Client: The target is an HTH HARE-type domain-containing protein from Nitrososphaerota, possibly just one domain of it.

Target sequence: MKKSKNLKIVGVRMSDANDSIHGIVVRILKQSGKPMRVKDITEKVLKIKKIHSKTPMNSVVNKLQTSKHVIRIGHGLYSYKE

Starting nanobody: QVQLVESGGGLVQAGGSLRLSCAASGSLSGVLFMGWYRQAPGKQRELVAVIIRGRIKWYADSVEGRSTISSDNAKNTVYLQLSSLKPEDTAVYYCNAAFPSRLDPGKQEDYWGQGTQVTVSS

Predicted structure:
């Protein structure tokens, strides 16, 4: 049974905690396959990465508003831009 | 570069249904999403439903389960089917389309129709 300890087979996608906030946000949206509210995106980011800001949602919003990989629908709703 | 014209509004009794249409004149090539918003008297405009790249659909909680957004590419038209209508659905409904900005493709440009009135009587 080959179940590599994942660091090599899974490591590319399991490195989310070491990625930038932007990279994590984009991956969350891509994996979701559907639009997400900023609140829900922020929750998922915080389960992966500690944000050293008193307003972590604002850090996430900044990436969502500036990313070329994000469709900005409005009303706090964002989707992955392929 | 695109003009949006909504139709299908009107007066309907509570419990009834309406199909709103948004016809686009001009090209929808490159459109990021099309959506429906509504604005009731004295309230802010709110998102009702959106269809992203013609495929991925999203609905506000207030209409989830009783609305369907769809598109017909041959007619260059997006539809919003509303059923089980309630007096609180009374509003002007606006169609919206968003494109990448021509000057800065990382930014978005929105186009809006003039709106169609939906009035739901009790």
């Amino acid at each position: 049974m080959k179940k590599s300890k994942n660091l090599k087979i899974v490591g590319v996608r399991m490195s989310d905690a070491n990625d930038s906030i932007h990279g994590i946000v984009v991956r969350i949206l891509k994996q979701s396959g559907k639009p997400m509210r900023v609140k829900d995106i922020t929750e998922k980011v915080l389960k992966i990465k500690k944000i050293h800001s008193k307003t972590p949602m604002n850090s996430v919003v900044n990436k969502l508003q500036t990313s070329k990989h994000v469709i900005r629908i409005g009303h706090g709703l964002y989707s992955y831009k392929e | 570069q695109v003009q949006l014209v909504e139709s299908g509004g009107g007066l309907v009794q509570a419990g009834g249904s309406l199909r709103l249409s948004c016809a686009a004149s001009g090209s929808l090539s490159g459109v990021l999403f099309m959506g429906w918003y509504r604005q009731a008297p004295g309230k802010q405009r709110e998102l009702v439903a959106v269809i992203i790249r013609g495929r991925i659909k999203w609905y506000a909680d207030s209409v989830e389960g009783r609305s369907t957004i769809s598109s017909d590419n041959a007619k260059n038209t997006v539809y919003l089917q509303l059923s089980s209508l309630k007096p609180e659905d009374t509003a002007v409904y606006y169609c919206n389309a968003a494109f990448p900005s021509r000057l800065d493709p990382g930014k978005q440009e929105d186009y809006w129709g003039q709106g169609t009135q939906v009035t739901v009587s009790s």

Consultant: Every structure and binding effect discussed here is inferred by computation rather than observed.

Client: Numbering sequentially along each chain, the nanobody's L32 and F33 in CDR1 both rest on target I71, and F33 also on I73. Would L32→W with F33→D tighten or loosen the grip on the target?

Consultant: Loosen it greatly, the predictions say. No reliable bound arrangement emerges. Aspartate puts a charge against two hydrophobic side chains, and tryptophan may crowd its spot. The starting nanobody remains the reference.

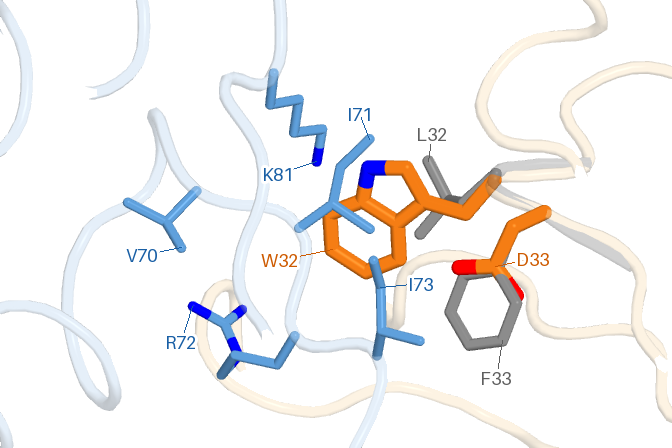
L32→W and F33→D are overlaid on the reference pose near target I71 and I73, with old side chains gray, new ones orange and target residues blue. Here and below, any dashes link polar atoms that lie close in one sampled model; a bond that most other predictions lack is treated as absent in the text.

Client: Rate F33→D with R53→L: helps, hurts, or neutral? R53, in CDR2, only grazes target I71 and K81.

Consultant: Hurts, and badly, in the model, which finds no dependable pose. With L32 intact this time, suspicion falls on the aspartate the two designs share.

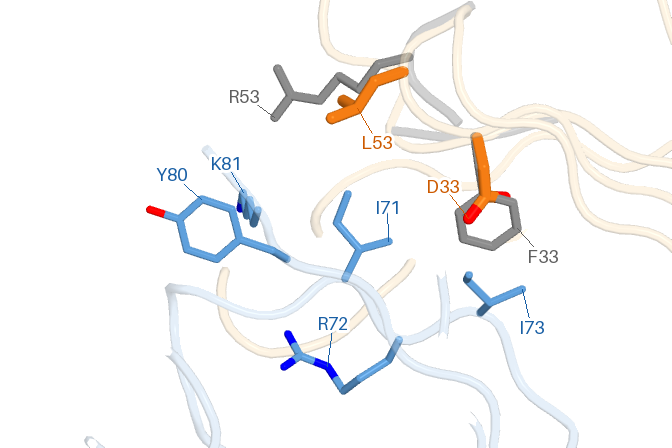
F33→D and R53→L are overlaid on the reference pose near target I71, I73 and K81.

Client: Does F33→S with R55→V compromise recognition of the target? F33 covers the two isoleucines, while R55 in CDR2 has no lasting contact.

Consultant: Yes, predicted recognition is severely compromised, and the docking becomes uncertain. Serine is uncharged but small and polar, so it probably leaves that hydrophobic patch uncovered.

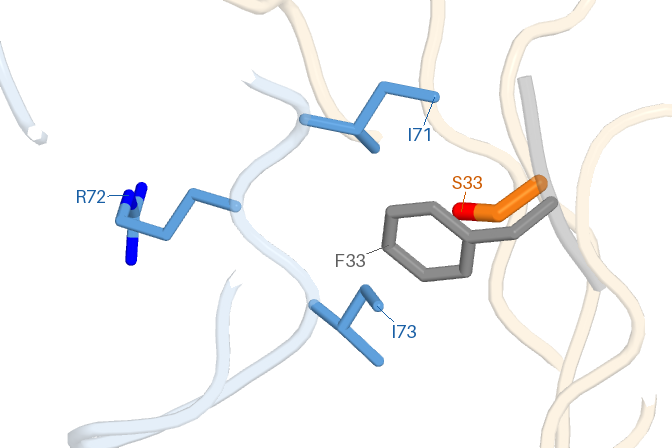
F33→S is shown with target I71, R72 and I73.

Client: In CDR2, R53 brushes the target's edge and I56 leans on target P35. Would R53→W with I56→H tighten or loosen the grip?

Consultant: Loosen it, by prediction. H56 meets target G33 and hydrogen-bonds to its backbone, while W53 finds no steady partner. The new bond may not repay the lost packing on proline, though either substitution could be responsible.

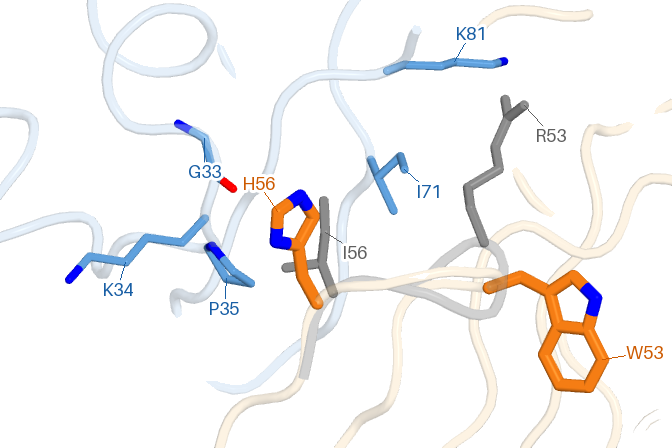
R53→W and I56→H are shown near target G33, P35, I71 and K81.

Client: Rate L32→R, I52→Q and Q108→D together. L32 touches target I71, and I52 touches P35 and I73. Q108, in CDR3, lies against target R72 and hydrogen-bonds to its backbone.

Consultant: The set is predicted to hurt heavily, leaving no trustworthy complex. Two hydrophobic contacts turn polar. Aspartate might seem a match for R72, but it is shorter than glutamine and cannot donate a side-chain hydrogen bond.

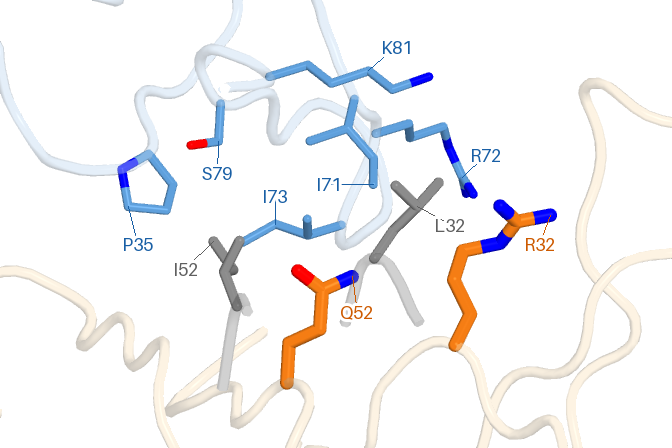
L32→R and I52→Q are shown near target P35, I71 and I73.

Client: Does F33→I with P105→G compromise recognition? F33 sits on target I71 and I73, and P105 in CDR3 just skims K81.

Consultant: Yes, the model has recognition falling sharply, with no settled pose. Isoleucine is hydrophobic but may lack the ring's reach and flat face. Glycine could also make CDR3 too flexible.

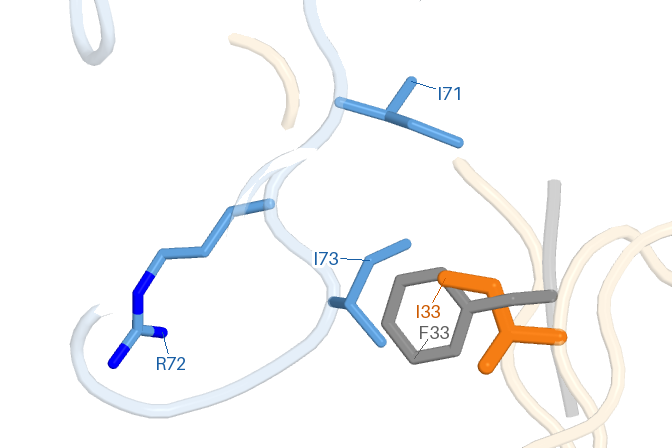
F33→I is shown beside target I71, R72 and I73.

Client: Would L28→P, F33→R and D110→E tighten or loosen the grip? Of these, only F33 has steady contacts, with the target's isoleucine pair.

Consultant: The expected grip is far looser, and no convincing placement is found. A charge on the hydrophobic patch is the likeliest cause, although proline could also distort CDR1.

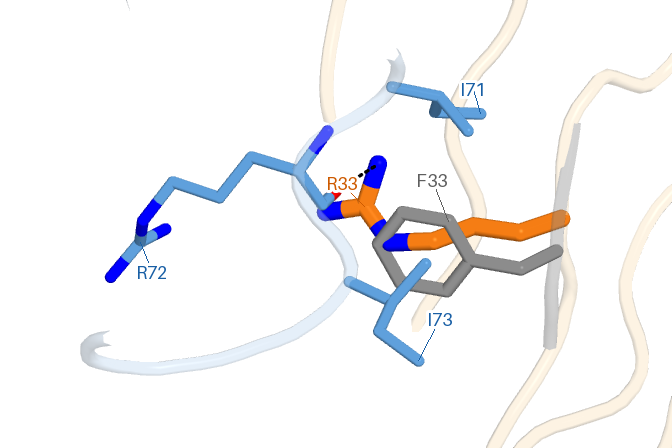
F33→R is shown with target I71, R72 and I73.

Client: Rate I56→S, W58→Y and Q108→L. I56 contacts target P35, W58 in CDR2 spans target P35, R37 and L77, and Q108 bonds to the R72 backbone.

Consultant: They hurt greatly in the prediction, and the binding mode is unresolved. Serine and tyrosine offer less surface around P35, and leucine's side chain cannot hydrogen-bond. Any of these losses could contribute.

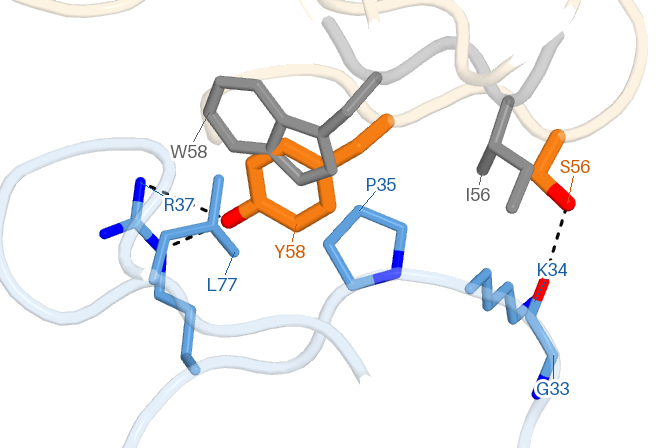
I56→S and W58→Y are shown near target P35, R37 and L77.

Client: Do R55→D, W58→M and Q108→D compromise recognition? R55 has no regular partner, W58 covers the target's P35 patch, and Q108 holds R72.

Consultant: Yes, computed recognition is much poorer, without a credible pose. Flexible methionine probably cannot replace a broad ring, but the hydrogen-bond donor at 108 disappears too, so the blame cannot be divided.

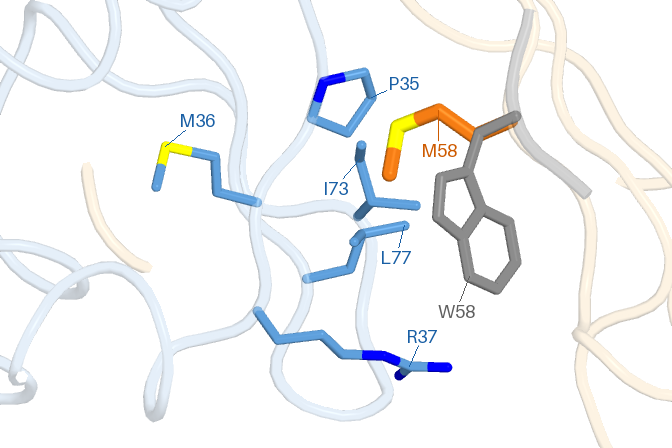
W58→M is overlaid on the reference pose beside target P35, R37 and L77.

Client: Would L32→F with I56→S tighten or loosen the grip? The old residues rest on target I71 and P35, respectively.

Consultant: Loosen it a great deal, as modelled, with no clear docking. Position 32 may have little room for a ring, or position 56 may need more hydrophobic bulk than serine provides.

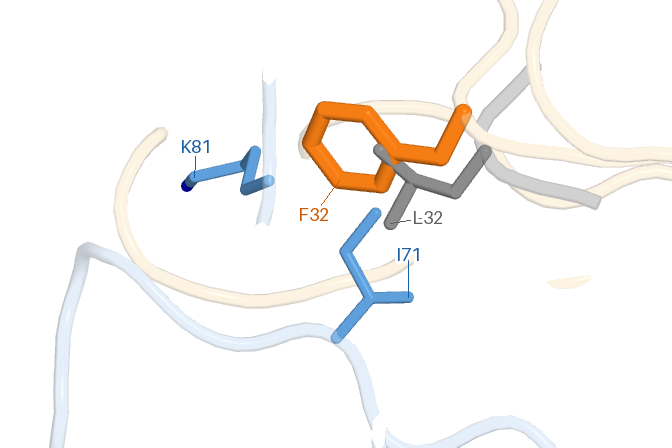
L32→F is shown beside target I71 and K81.

Client: Rate W58→V with Q108→N. These change the contacts with target P35, R37 and L77, and the bond to R72.

Consultant: The pair hurts severely in the model, and its placement is unreliable. Both side chains get shorter. Valine probably cannot span the patch, and asparagine keeps the amide but may not reach the backbone.

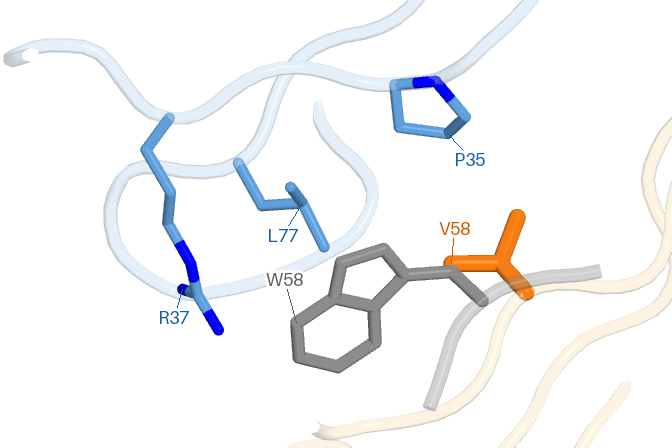
W58→V is shown with target P35, R37 and L77.

Client: Does K57→P with P100→E compromise recognition? Neither K57 in CDR2 nor P100 in CDR3 touches the target consistently.

Consultant: No, predicted recognition improves. E100 forms a salt bridge with target K81, while P57 still has no steady contact. The added charge pair is a plausible reason, though proline might also stiffen CDR2. This design becomes the reference, carrying both substitutions forward.

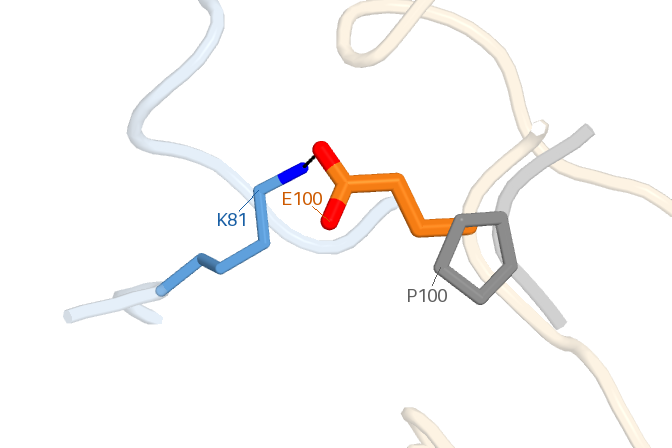
P100→E is shown with target K81.

Client: In this reference, F33 covers target I71 and I73, I56 rests on K34, and the G106 backbone in CDR3 bonds to R72. Would F33→D, I56→T and G106→N tighten or loosen the grip?

Consultant: Loosen it drastically, by prediction, and no firm pose survives. Every design with aspartate at 33 has fared this way, so this says little about the other two substitutions.

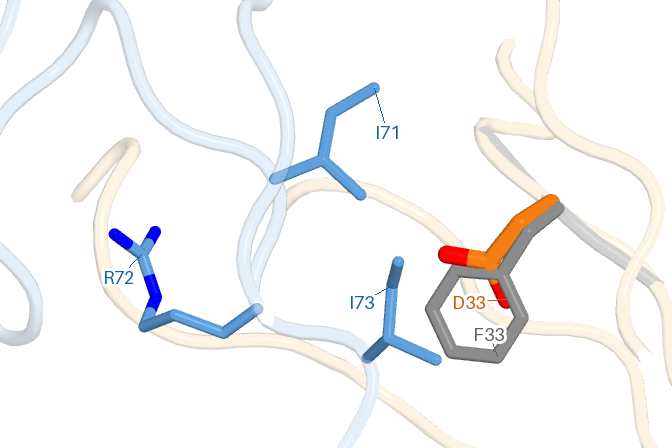
F33→D is overlaid on the reference pose near target I71, R72 and I73.

Client: Rate G106→A with D110→W. G106 has its backbone bond to target R72, and D110 in CDR3 has no stable contact.

Consultant: The pair is predicted to help. A106 keeps the bond and adds packing on target K68, while W110 settles against I73. Both seem to add nonpolar contact without sacrificing an existing one, though their shares are unknown. Both enter the reference.

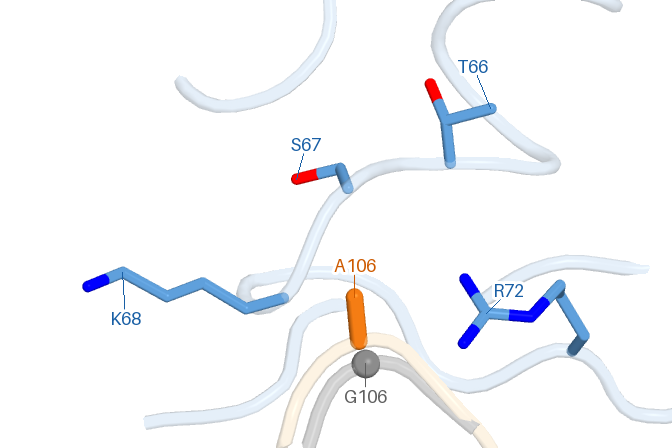
G106→A is shown near target T66, K68 and R72.

Client: Do F33→Y, P57→K and A106→G compromise recognition? F33 lies on target I71 and I73, P57 has no steady contact, and A106 touches K68 and bonds to R72.

Consultant: Yes, modelled recognition is weaker. Y33 keeps both isoleucine contacts and adds a hydrogen bond to the I73 backbone, and K57 stays unengaged. G106 retains the R72 bond but loses K68, and the nanobody's W110 comes off I73. The lost packing may outweigh the new bond, so tyrosine itself is not necessarily at fault. The reference stands.

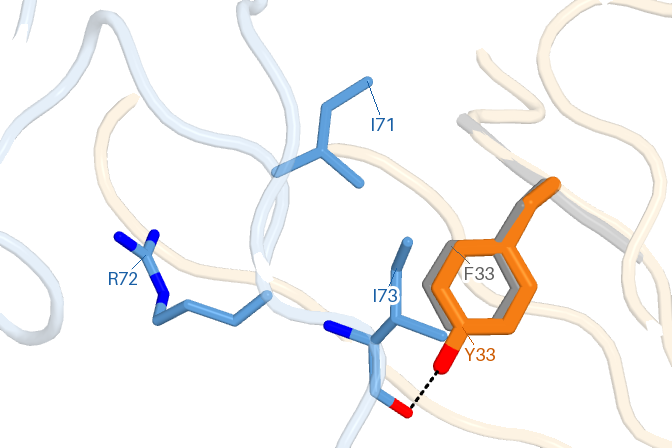
F33→Y is shown beside target I71, R72 and I73.

Client: W58 now rests on target P35 and L77, and A106 engages K68 and R72. Would W58→I with A106→S tighten or loosen the grip?

Consultant: Loosen it, according to the model. I58 reaches only P35, and S106 moves to target T66 and S67, giving up K68 and the R72 bond. Elsewhere, the nanobody's I52 and Q108 gain target I71, and its K107 bonds to the Q65 backbone. But its Y37, V50 and I52 lose target H75, I73 and P35, respectively. The nanobody appears to shift into a poorer fit, so neither substitution is kept.

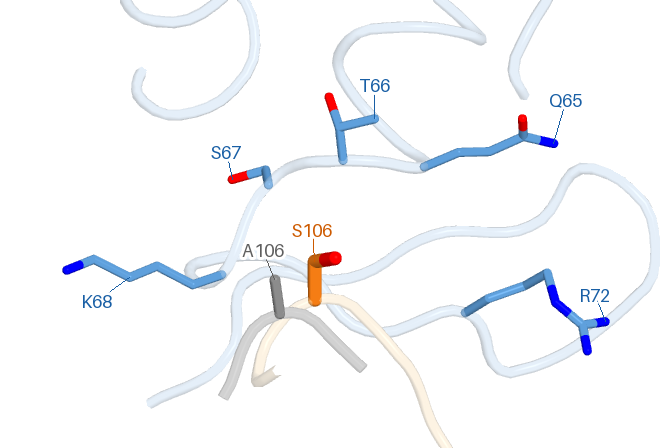
A106→S is shown near target Q65, T66, S67, K68 and R72.

Client: Rate I52→P, I56→L and A106→V. I52 contacts target P35 and I73, I56 now only brushes G33, K34 and P35, and A106 holds K68 and R72.

Consultant: Together they help, the predictions say. P52 keeps P35 and trades I73 for target S79. L56 packs against G33 and K34, with a hydrogen bond between its backbone and that of G33. V106 adds T66 while retaining K68 and the R72 bond. The nanobody's unchanged R55 now lies on target K30 and bonds to the L29 and K30 backbones. CDR2 may be better seated and the space at 106 better filled, but no single substitution can take the credit. All three are kept.

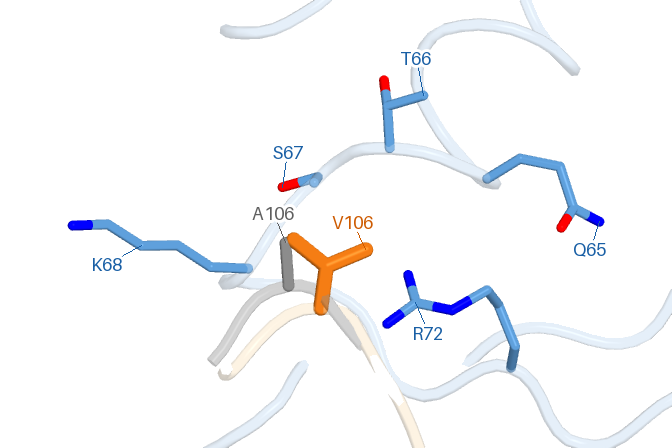
A106→V is shown near target T66, K68 and R72.

Client: Which design comes out best overall?

Consultant: That last one, which is predicted to bind far better than the start, with a confidently modelled interface. It carries I52→P, I56→L, K57→P, P100→E, G106→V and D110→W.

Final nanobody: QVQLVESGGGLVQAGGSLRLSCAASGSLSGVLFMGWYRQAPGKQRELVAVIPRGRLPWYADSVEGRSTISSDNAKNTVYLQLSSLKPEDTAVYYCNAAFESRLDPVKQEWYWGQGTQVTVSS

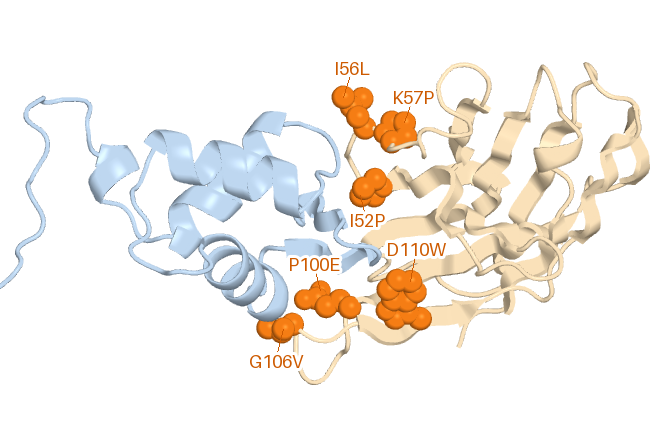
The final complex has the target in pale blue and the nanobody in pale orange, with side chains that differ from the start as orange spheres.

Client: What does this target want from a binder?

Consultant: The predictions favor hydrophobic cover for the target's I71 and I73 strand, supplied by the nanobody's L32, F33, V50 and W110. They also favor the broad W58 ring across target P35, R37 and L77, with nonpolar P52 and L56 along the neighboring surface. Framework residues Y37 and L47 rest on target H75.

Around that core, the favored design has a small hydrophobic residue at 106 against target T66 and K68, and hydrogen bonds to R72 from the backbone at 106 and from Q108. Complementary charges complete the interface: the nanobody's E100 pairs with target K81, and its R55 with target E82.

The predictions argue against charged or small residues at 33, large or charged ones at 32, polar ones at 52, 56 and 106, shrinking W58 and replacing Q108. Since substitutions always came in groups, these are trends rather than isolated effects. The designs predicted to bind better all keep L32, F33, W58 and Q108 and add contacts around them.